# Redesigning a minibinder against the chaperone NapD

The starting design is a helical minibinder of 81 residues that lays its fourth helix across the β-strands of NapD, a chaperone from Gammaproteobacteria. Every structure and outcome here is computed, so the effects are plausible predictions that no experiment has checked.

Target sequence: MNSEFHISSFIVQAKPEHLEALLETLKTLTGVEIHQTSPEGKIVLTLECNNTGEISDITTAIGQMKGVLSCNMVFHQIEQEPANEHHNTNSLTLERG

Starting design: ELEELLEEAEETEDPEEFERIVKKIERAMRPSSPPFSERFRRRLEEAARDARKASPEDREEIILELIALLVFAIKFEKRIQ

This is the structural model for those sequences.
């Protein structure tokens, strides 16, 4: 019925010697986009996902990556999808799959 | 340009000038239409207010927070289009 999406932004602090490897790993995460990095190991990124559990899972995973000192949320917004497309054909076939 | 303002904020030693630069950034980032919440506007204002009391170490944090708010706003606008 209601589809929601979450957009959040984070500041990650990492040890500079691990920064390059960390950035490559972060780029592989679905919903993560890297917007700024610094040589001191500071990373600004955004996360788009569909529920609060995904935010928690991804931030925990980032915090456990080698060289990560902290992962702090700056802002988070939950929004409902405009126009609910799945009310169309997919809703008609929900019972059938 | 926002990038230039952010660099100026990082390099400024004068607390009054830092606050002035941060307020320029806030105004440039303020959304003109309703998809952004009042929470977002208040968060920007909070960062600008914190600039008044910022030590040199705190200034770097405020700049990063402003960048994080900026990239959030850009991402959010793309998502709702």

Along that helix, the binder's Leu64, Ile67, Ala68, Leu69, Val71, Phe72 and Phe76 form a hydrophobic stripe. Lys75 and Arg79 reach an acidic patch made of the target's Glu33, Glu48 and Glu81. From the third helix, Arg39, Phe40 and Arg43 gather around the target's Phe75.

Each variant is compared with the template, the best design so far. Residues belong to the binder unless marked as the target's.

## Glu65 to Gln and Lys75 to Arg

All told, this variant is predicted to bind more strongly, and it becomes the template. Lys75 pairs with the target's Glu33 and Glu48. Arginine keeps the Glu33 salt bridge and adds hydrogen bonds to target Thr46 and the backbones of target Gly31 and Thr46. Position 65 makes only glancing contact either way, so arginine's broad hydrogen-bonding tip is the likelier cause.

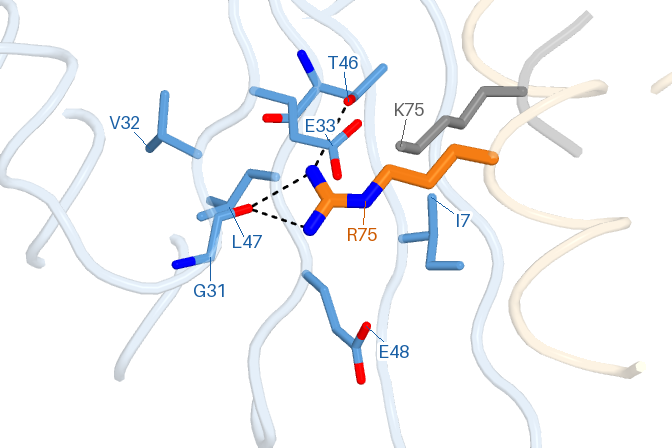
Lys75 to Arg near target Gly31, Glu33, Thr46 and Glu48, with the old side chain gray, the new one orange and target residues blue. Dashes in these pictures mark polar contacts in a single prediction; the text follows the consensus of the predictions, so the two can differ.

## Phe36 to Gly, Phe76 to Tyr and Lys78 to Arg

With these changes, the complex is expected to form more readily, and all are carried forward. Tyr76 preserves the ring's contacts with target Ile7, Gln77 and Glu79 while adding a hydrogen bond to that glutamate. Arg78 bridges to target Glu33, where lysine had no stable partner. Loop position 36 stays clear of the interface. Either new bond could contribute.

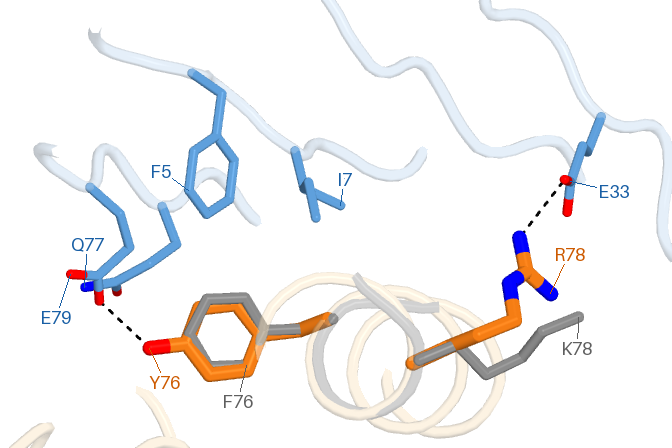
Phe76 to Tyr and Lys78 to Arg, with target Ile7, Glu33, Gln77 and Glu79.

## Arg43 to Met and Arg75 to Lys

This pair is a predicted loss for binding, so the template stays. Met43 still rests on target Phe75 and also meets target Val74. Lys75 retains the salt bridge to target Glu33 but gives up arginine's hydrogen bonds, suggesting that positive charge alone is not enough here.

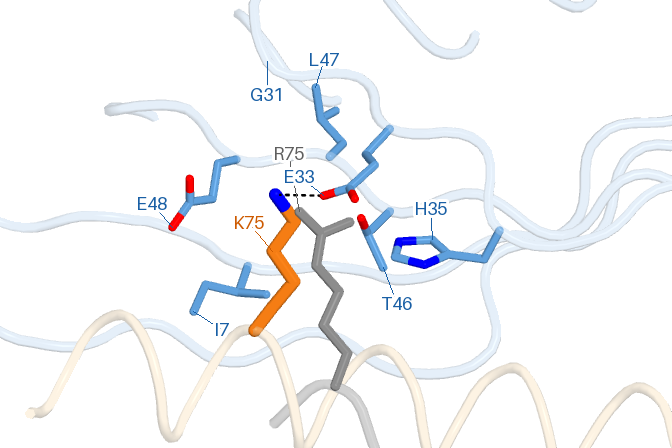
Arg75 to Lys beside target Gly31, Glu33, Thr46 and Glu48.

## Val71 to Leu and Arg79 to Tyr

Overall, the modelled variant binds far more weakly and is dropped. Leu71 remains against target His35 but trades target Thr46 for Val44. Tyr79 covers target Phe5 and Ile7 as arginine does, yet cannot form its salt bridges to target Glu48 and Glu81. Arg75 picks up the Glu48 pairing, apparently without making up the difference.

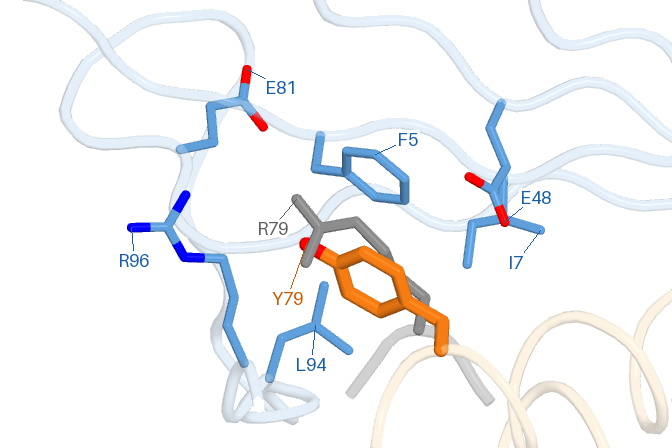
Arg79 to Tyr among target Phe5, Ile7, Glu48 and Glu81.

## Ala68 to His and Arg79 to Tyr

If the binder takes these changes, its complex is predicted to form far less readily, and the template stands. The variant cannot be placed reliably, so its contacts are unknown. Ala68 lies against target Val74, close enough to the sheet for a backbone hydrogen bond with target Ser9. Since the previous variant could be placed with Tyr79, histidine probably crowds this tight spot.

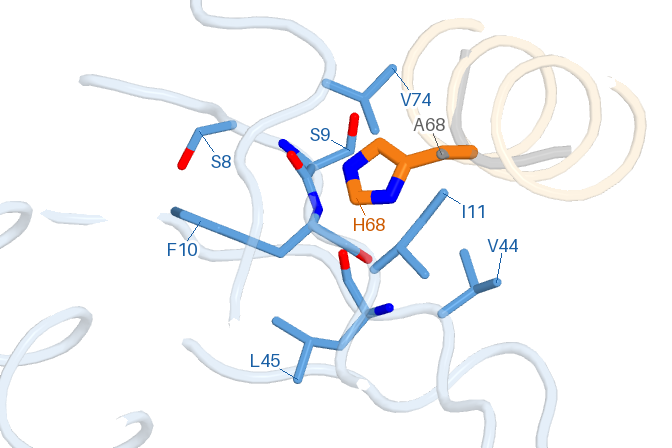
Ala68 to His, overlaid on the template's pose, near target Ser9, Ile11, Val44 and Val74.

## Ile67 to Gln and Val71 to Ala

These changes are a computed gain for binding and enter the template. Gln67 only grazes target Gln36 and Val44, which isoleucine covers, and Ala71 keeps target His35 but releases Thr46. Elsewhere, Pro34 now meets target Gln77 and Arg75 leans on target Ile7. Less hydrophobic bulk may let the helix settle better, though the local contacts do not explain the gain.

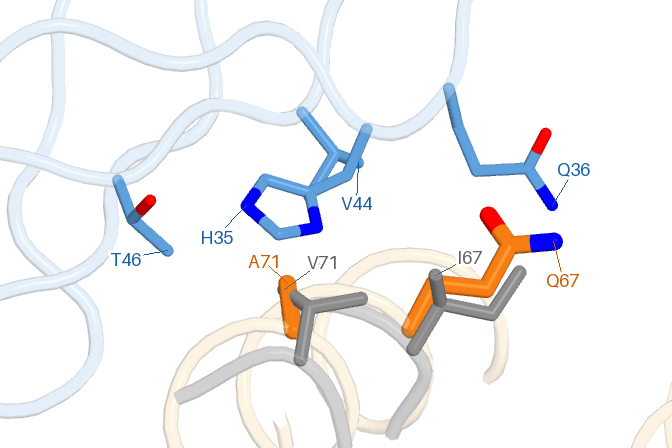
Val71 to Ala and Ile67 to Gln, facing target His35, Gln36, Val44 and Thr46.

## Pro34 to Leu, Gln67 to Ser and Phe72 to Trp

Taken together, these give a variant predicted to bind far more weakly, and none is kept. Leu34 loses proline's contact with target Gln77, while Ser67 hydrogen-bonds to target Gln36. Trp72 retains phenylalanine's neighbours, target Ile7, Phe75 and Gln77, spreads to Ser8 and Ser9, and bonds to the Ile7 backbone. These extra contacts leave the loss unexplained; the larger ring may fit awkwardly, or the loop may need its rigid proline.

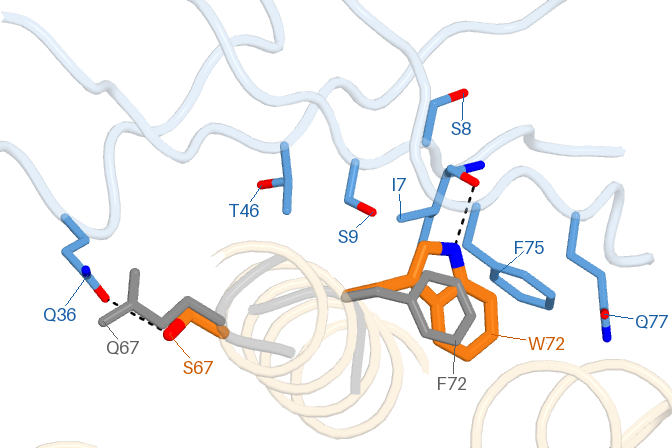
Phe72 to Trp and Gln67 to Ser, with target Ile7, Ser9, Gln36, Phe75 and Gln77.

## Phe40 to Ala and Arg79 to Met

After these changes, the modelled complex forms far less readily, so the template is unchanged. Ala40 still touches target Phe75, but offers much less surface. Met79 stays on target Phe5 and Ile7 without the salt bridges. The binder shifts and Pro34 leaves target Gln77, plausibly because both sites are loosened at once.

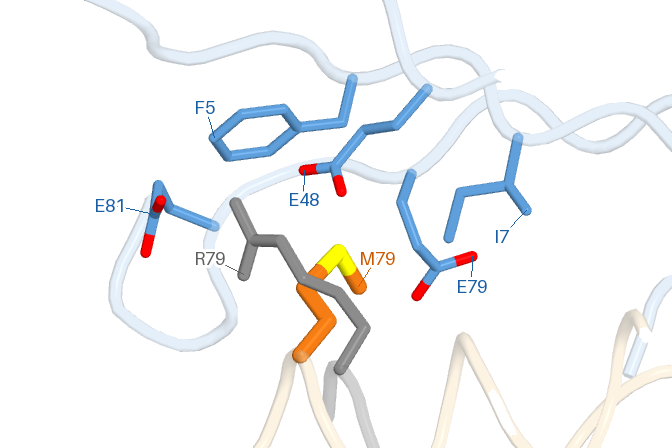
Arg79 to Met near target Phe5, Ile7, Glu48, Glu79 and Glu81.

## Phe72 to His and Ile80 to Val

The pair is an expected loss for binding and is set aside. Position 80 merely brushes target Phe5 in both forms. His72 gains hydrogen bonds to target Ser9 and Gln77, but the bonds from Ala68 to target Ser9 and from Tyr76 to target Glu79 disappear. A polar ring seems to disturb its neighbours in this largely hydrophobic site.

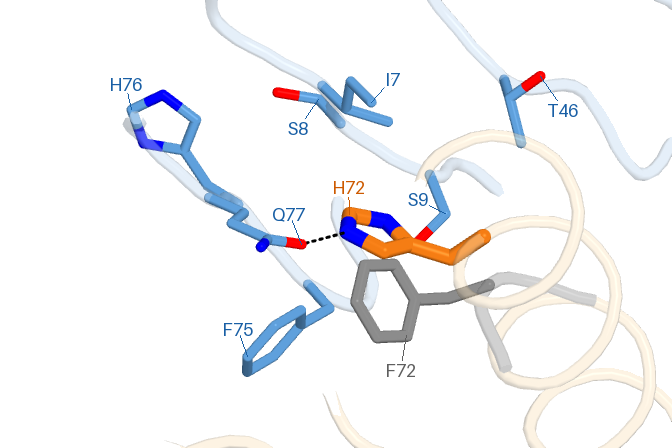
Phe72 to His among target Ile7, Ser9, Phe75 and Gln77.

## Arg43 to Tyr and Leu64 to Lys

On balance, this variant is predicted to bind about as well as the template, which remains in place. Tyr43 sits more fully on target Phe75 than arginine does. Lys64 preserves leucine's contacts with target Ile11 and Lys42, probably through its hydrocarbon stem, and that target lysine finds partners in Glu10 and Gln67. Both positions appear tolerant, unless their effects cancel.

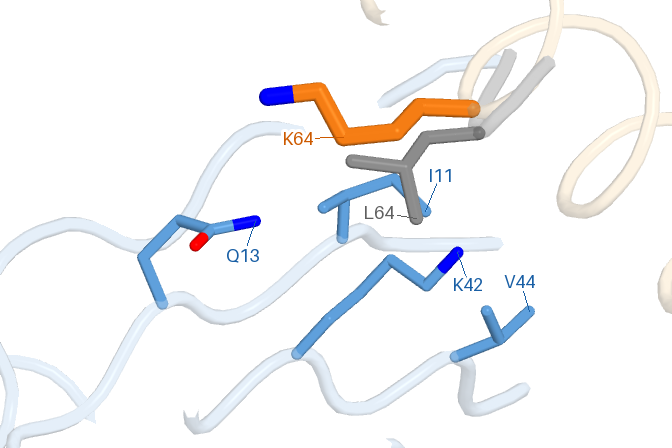
Leu64 to Lys beside target Ile11, Lys42 and Val44.

## Arg43 to His, Leu64 to Lys and Arg79 to Gln

With this set, the complex is expected to form less readily, and the template is retained. His43 rests on target Val74, and Lys64 behaves as before. Neutral Gln79 touches target Ile7 and Glu48 but loses Phe5 and the salt bridges, making it the main suspect.

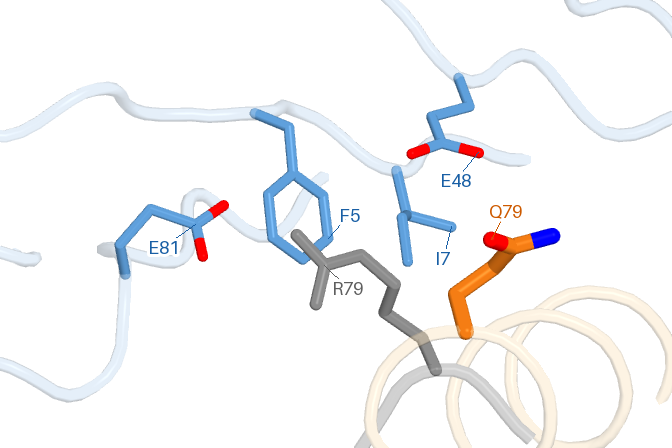
Arg79 to Gln with target Phe5, Ile7, Glu48 and Glu81.

## Phe40 to Leu and Arg75 to Gly

This combination is a large predicted loss for binding and is discarded. Leu40 maintains contact with target Phe75. Glycine at 75 removes the salt bridge to target Glu33 and the hydrogen bonds to target Gly31 and Thr46. It also tends to destabilize helices, which may compound the loss.

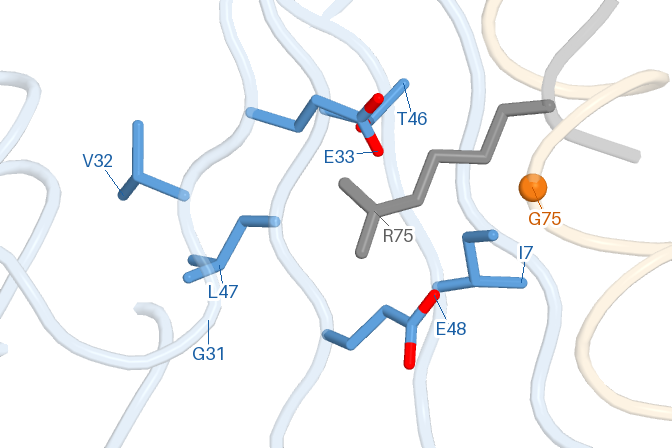
Arg75 to Gly near target Ile7, Gly31, Glu33 and Thr46.

## Glu60 to Arg and Arg79 to Ile

All told, the computed binding is weaker, and neither change is adopted. Position 60 has no lasting target contact before or after. Ile79 keeps touching target Phe5, Ile7 and Glu48, but the salt bridges are gone. This is the clearest hint that arginine's charge matters here beyond its packing.

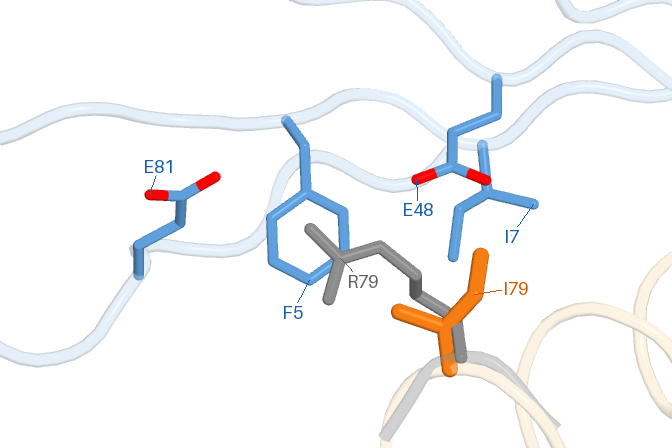
Arg79 to Ile against target Phe5, Ile7 and Glu48, with Glu81 nearby.

## Leu64 to Phe and Arg79 to Glu

If the binder undergoes these changes, the complex is predicted to form less readily, so the template holds. Phe64 leaves target Ile11 for Ser38 and Val44, staying beside Lys42. Glu79 replaces the salt bridges with a negative charge next to target Glu48, and Glu60 approaches target Glu40. Repulsion likely contributes, despite a new pairing of Glu61 with target Lys42.

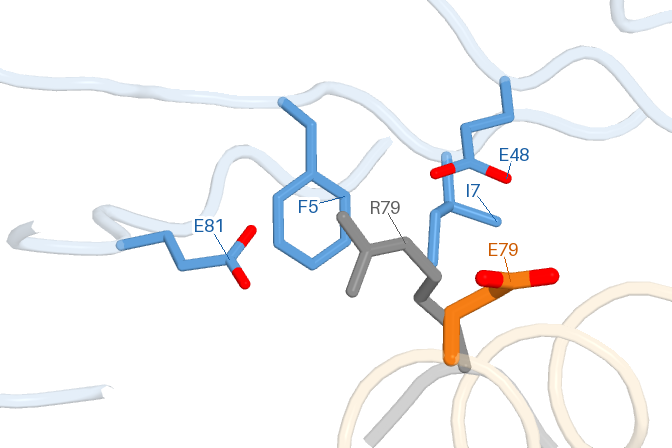
Arg79 to Glu among target Phe5, Ile7, Glu48 and Glu81.

## Glu1 to Ser, Glu7 to Ala and Glu10 to Ala

These changes are a modelled gain for binding, and the variant becomes the template. None of these positions holds a steady target contact in either form, so contacts cannot explain the result. Shedding negative charge may ease the approach to an acidic target, and alanine may stabilize the first helix.

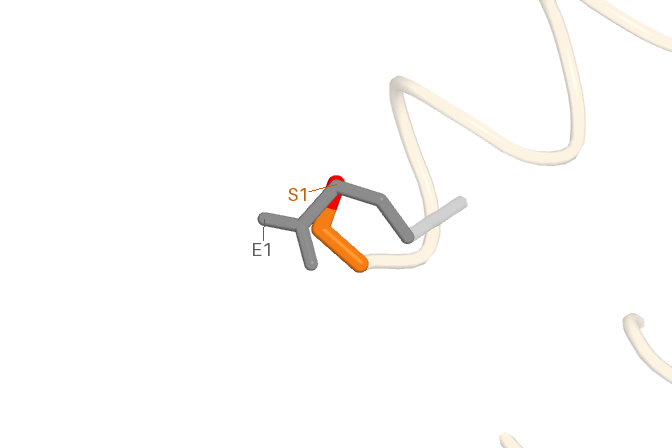
Glu1 to Ser, with no target residue close enough to draw.

## Arg39 to Met, Phe72 to Leu and Tyr76 to Met

Overall, this variant is expected to bind more weakly and is not kept. Met39 stays on target Phe75 but loses hydrogen bonds to target Gln77 and the His76 backbone. Leu72 lets go of target Gln77, and Met76 reaches target Phe5 but no longer bonds to target Glu79. Hydrophobic contact seems a poor substitute for these bonds and rings, though no single change can be blamed.

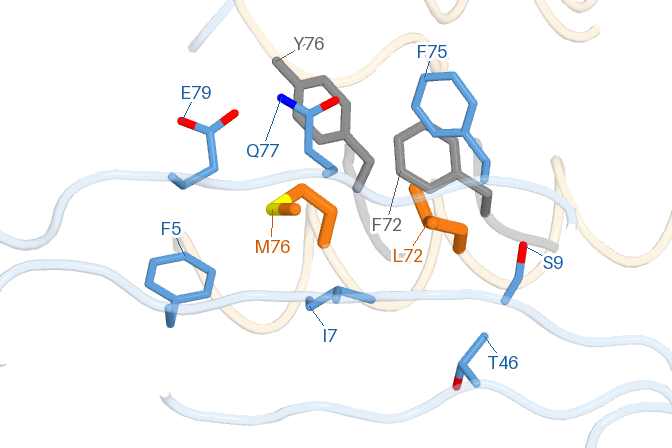
Phe72 to Leu and Tyr76 to Met, with target Phe5, Ile7, Phe75, Gln77 and Glu79.

## The resulting design

The best design carries Ser1, Ala7, Ala10, Gly36, Gln65, Gln67, Ala71, Arg75, Tyr76 and Arg78. It is predicted to bind far better than the starting design, with a confidently modelled interface.

Final design: SLEELLAEAAETEDPEEFERIVKKIERAMRPSSPPGSERFRRRLEEAARDARKASPEDREEIILQLQALLAFAIRYERRIQ

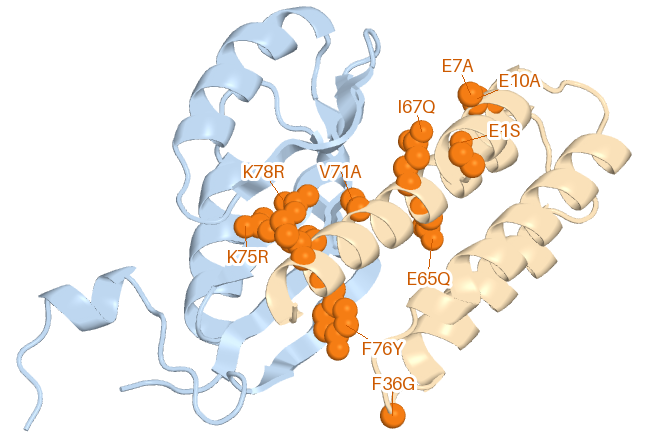
The final complex, with the target pale blue, the binder pale orange and side chains that differ from the start as orange spheres.

## What NapD wants from a binder

The predictions favor arginines facing the target's acidic patch. Arg75 hydrogen-bonds to target Gly31 and Thr46, Arg78 pairs with target Glu33, and Arg79 bridges to target Glu48 and Glu81 while covering Phe5 and Ile7.

In the middle, they favor a close hydrophobic fit: small alanines at 68 and 71, Phe72 between target Ile7 and Phe75, and Leu69 and Phe40 against that same target phenylalanine. Arg39 and Tyr76 add hydrogen bonds alongside. Positions 43 and 64 look more forgiving, and fewer glutamates near the binder's N-terminus may help.

The changes to avoid, judging from variants that each carry several, are bulk at 68 or 71 and replacing Phe72, Arg75 or Arg79. Extra contacts are no guarantee of better predicted binding, especially when they displace an existing salt bridge or hydrogen bond.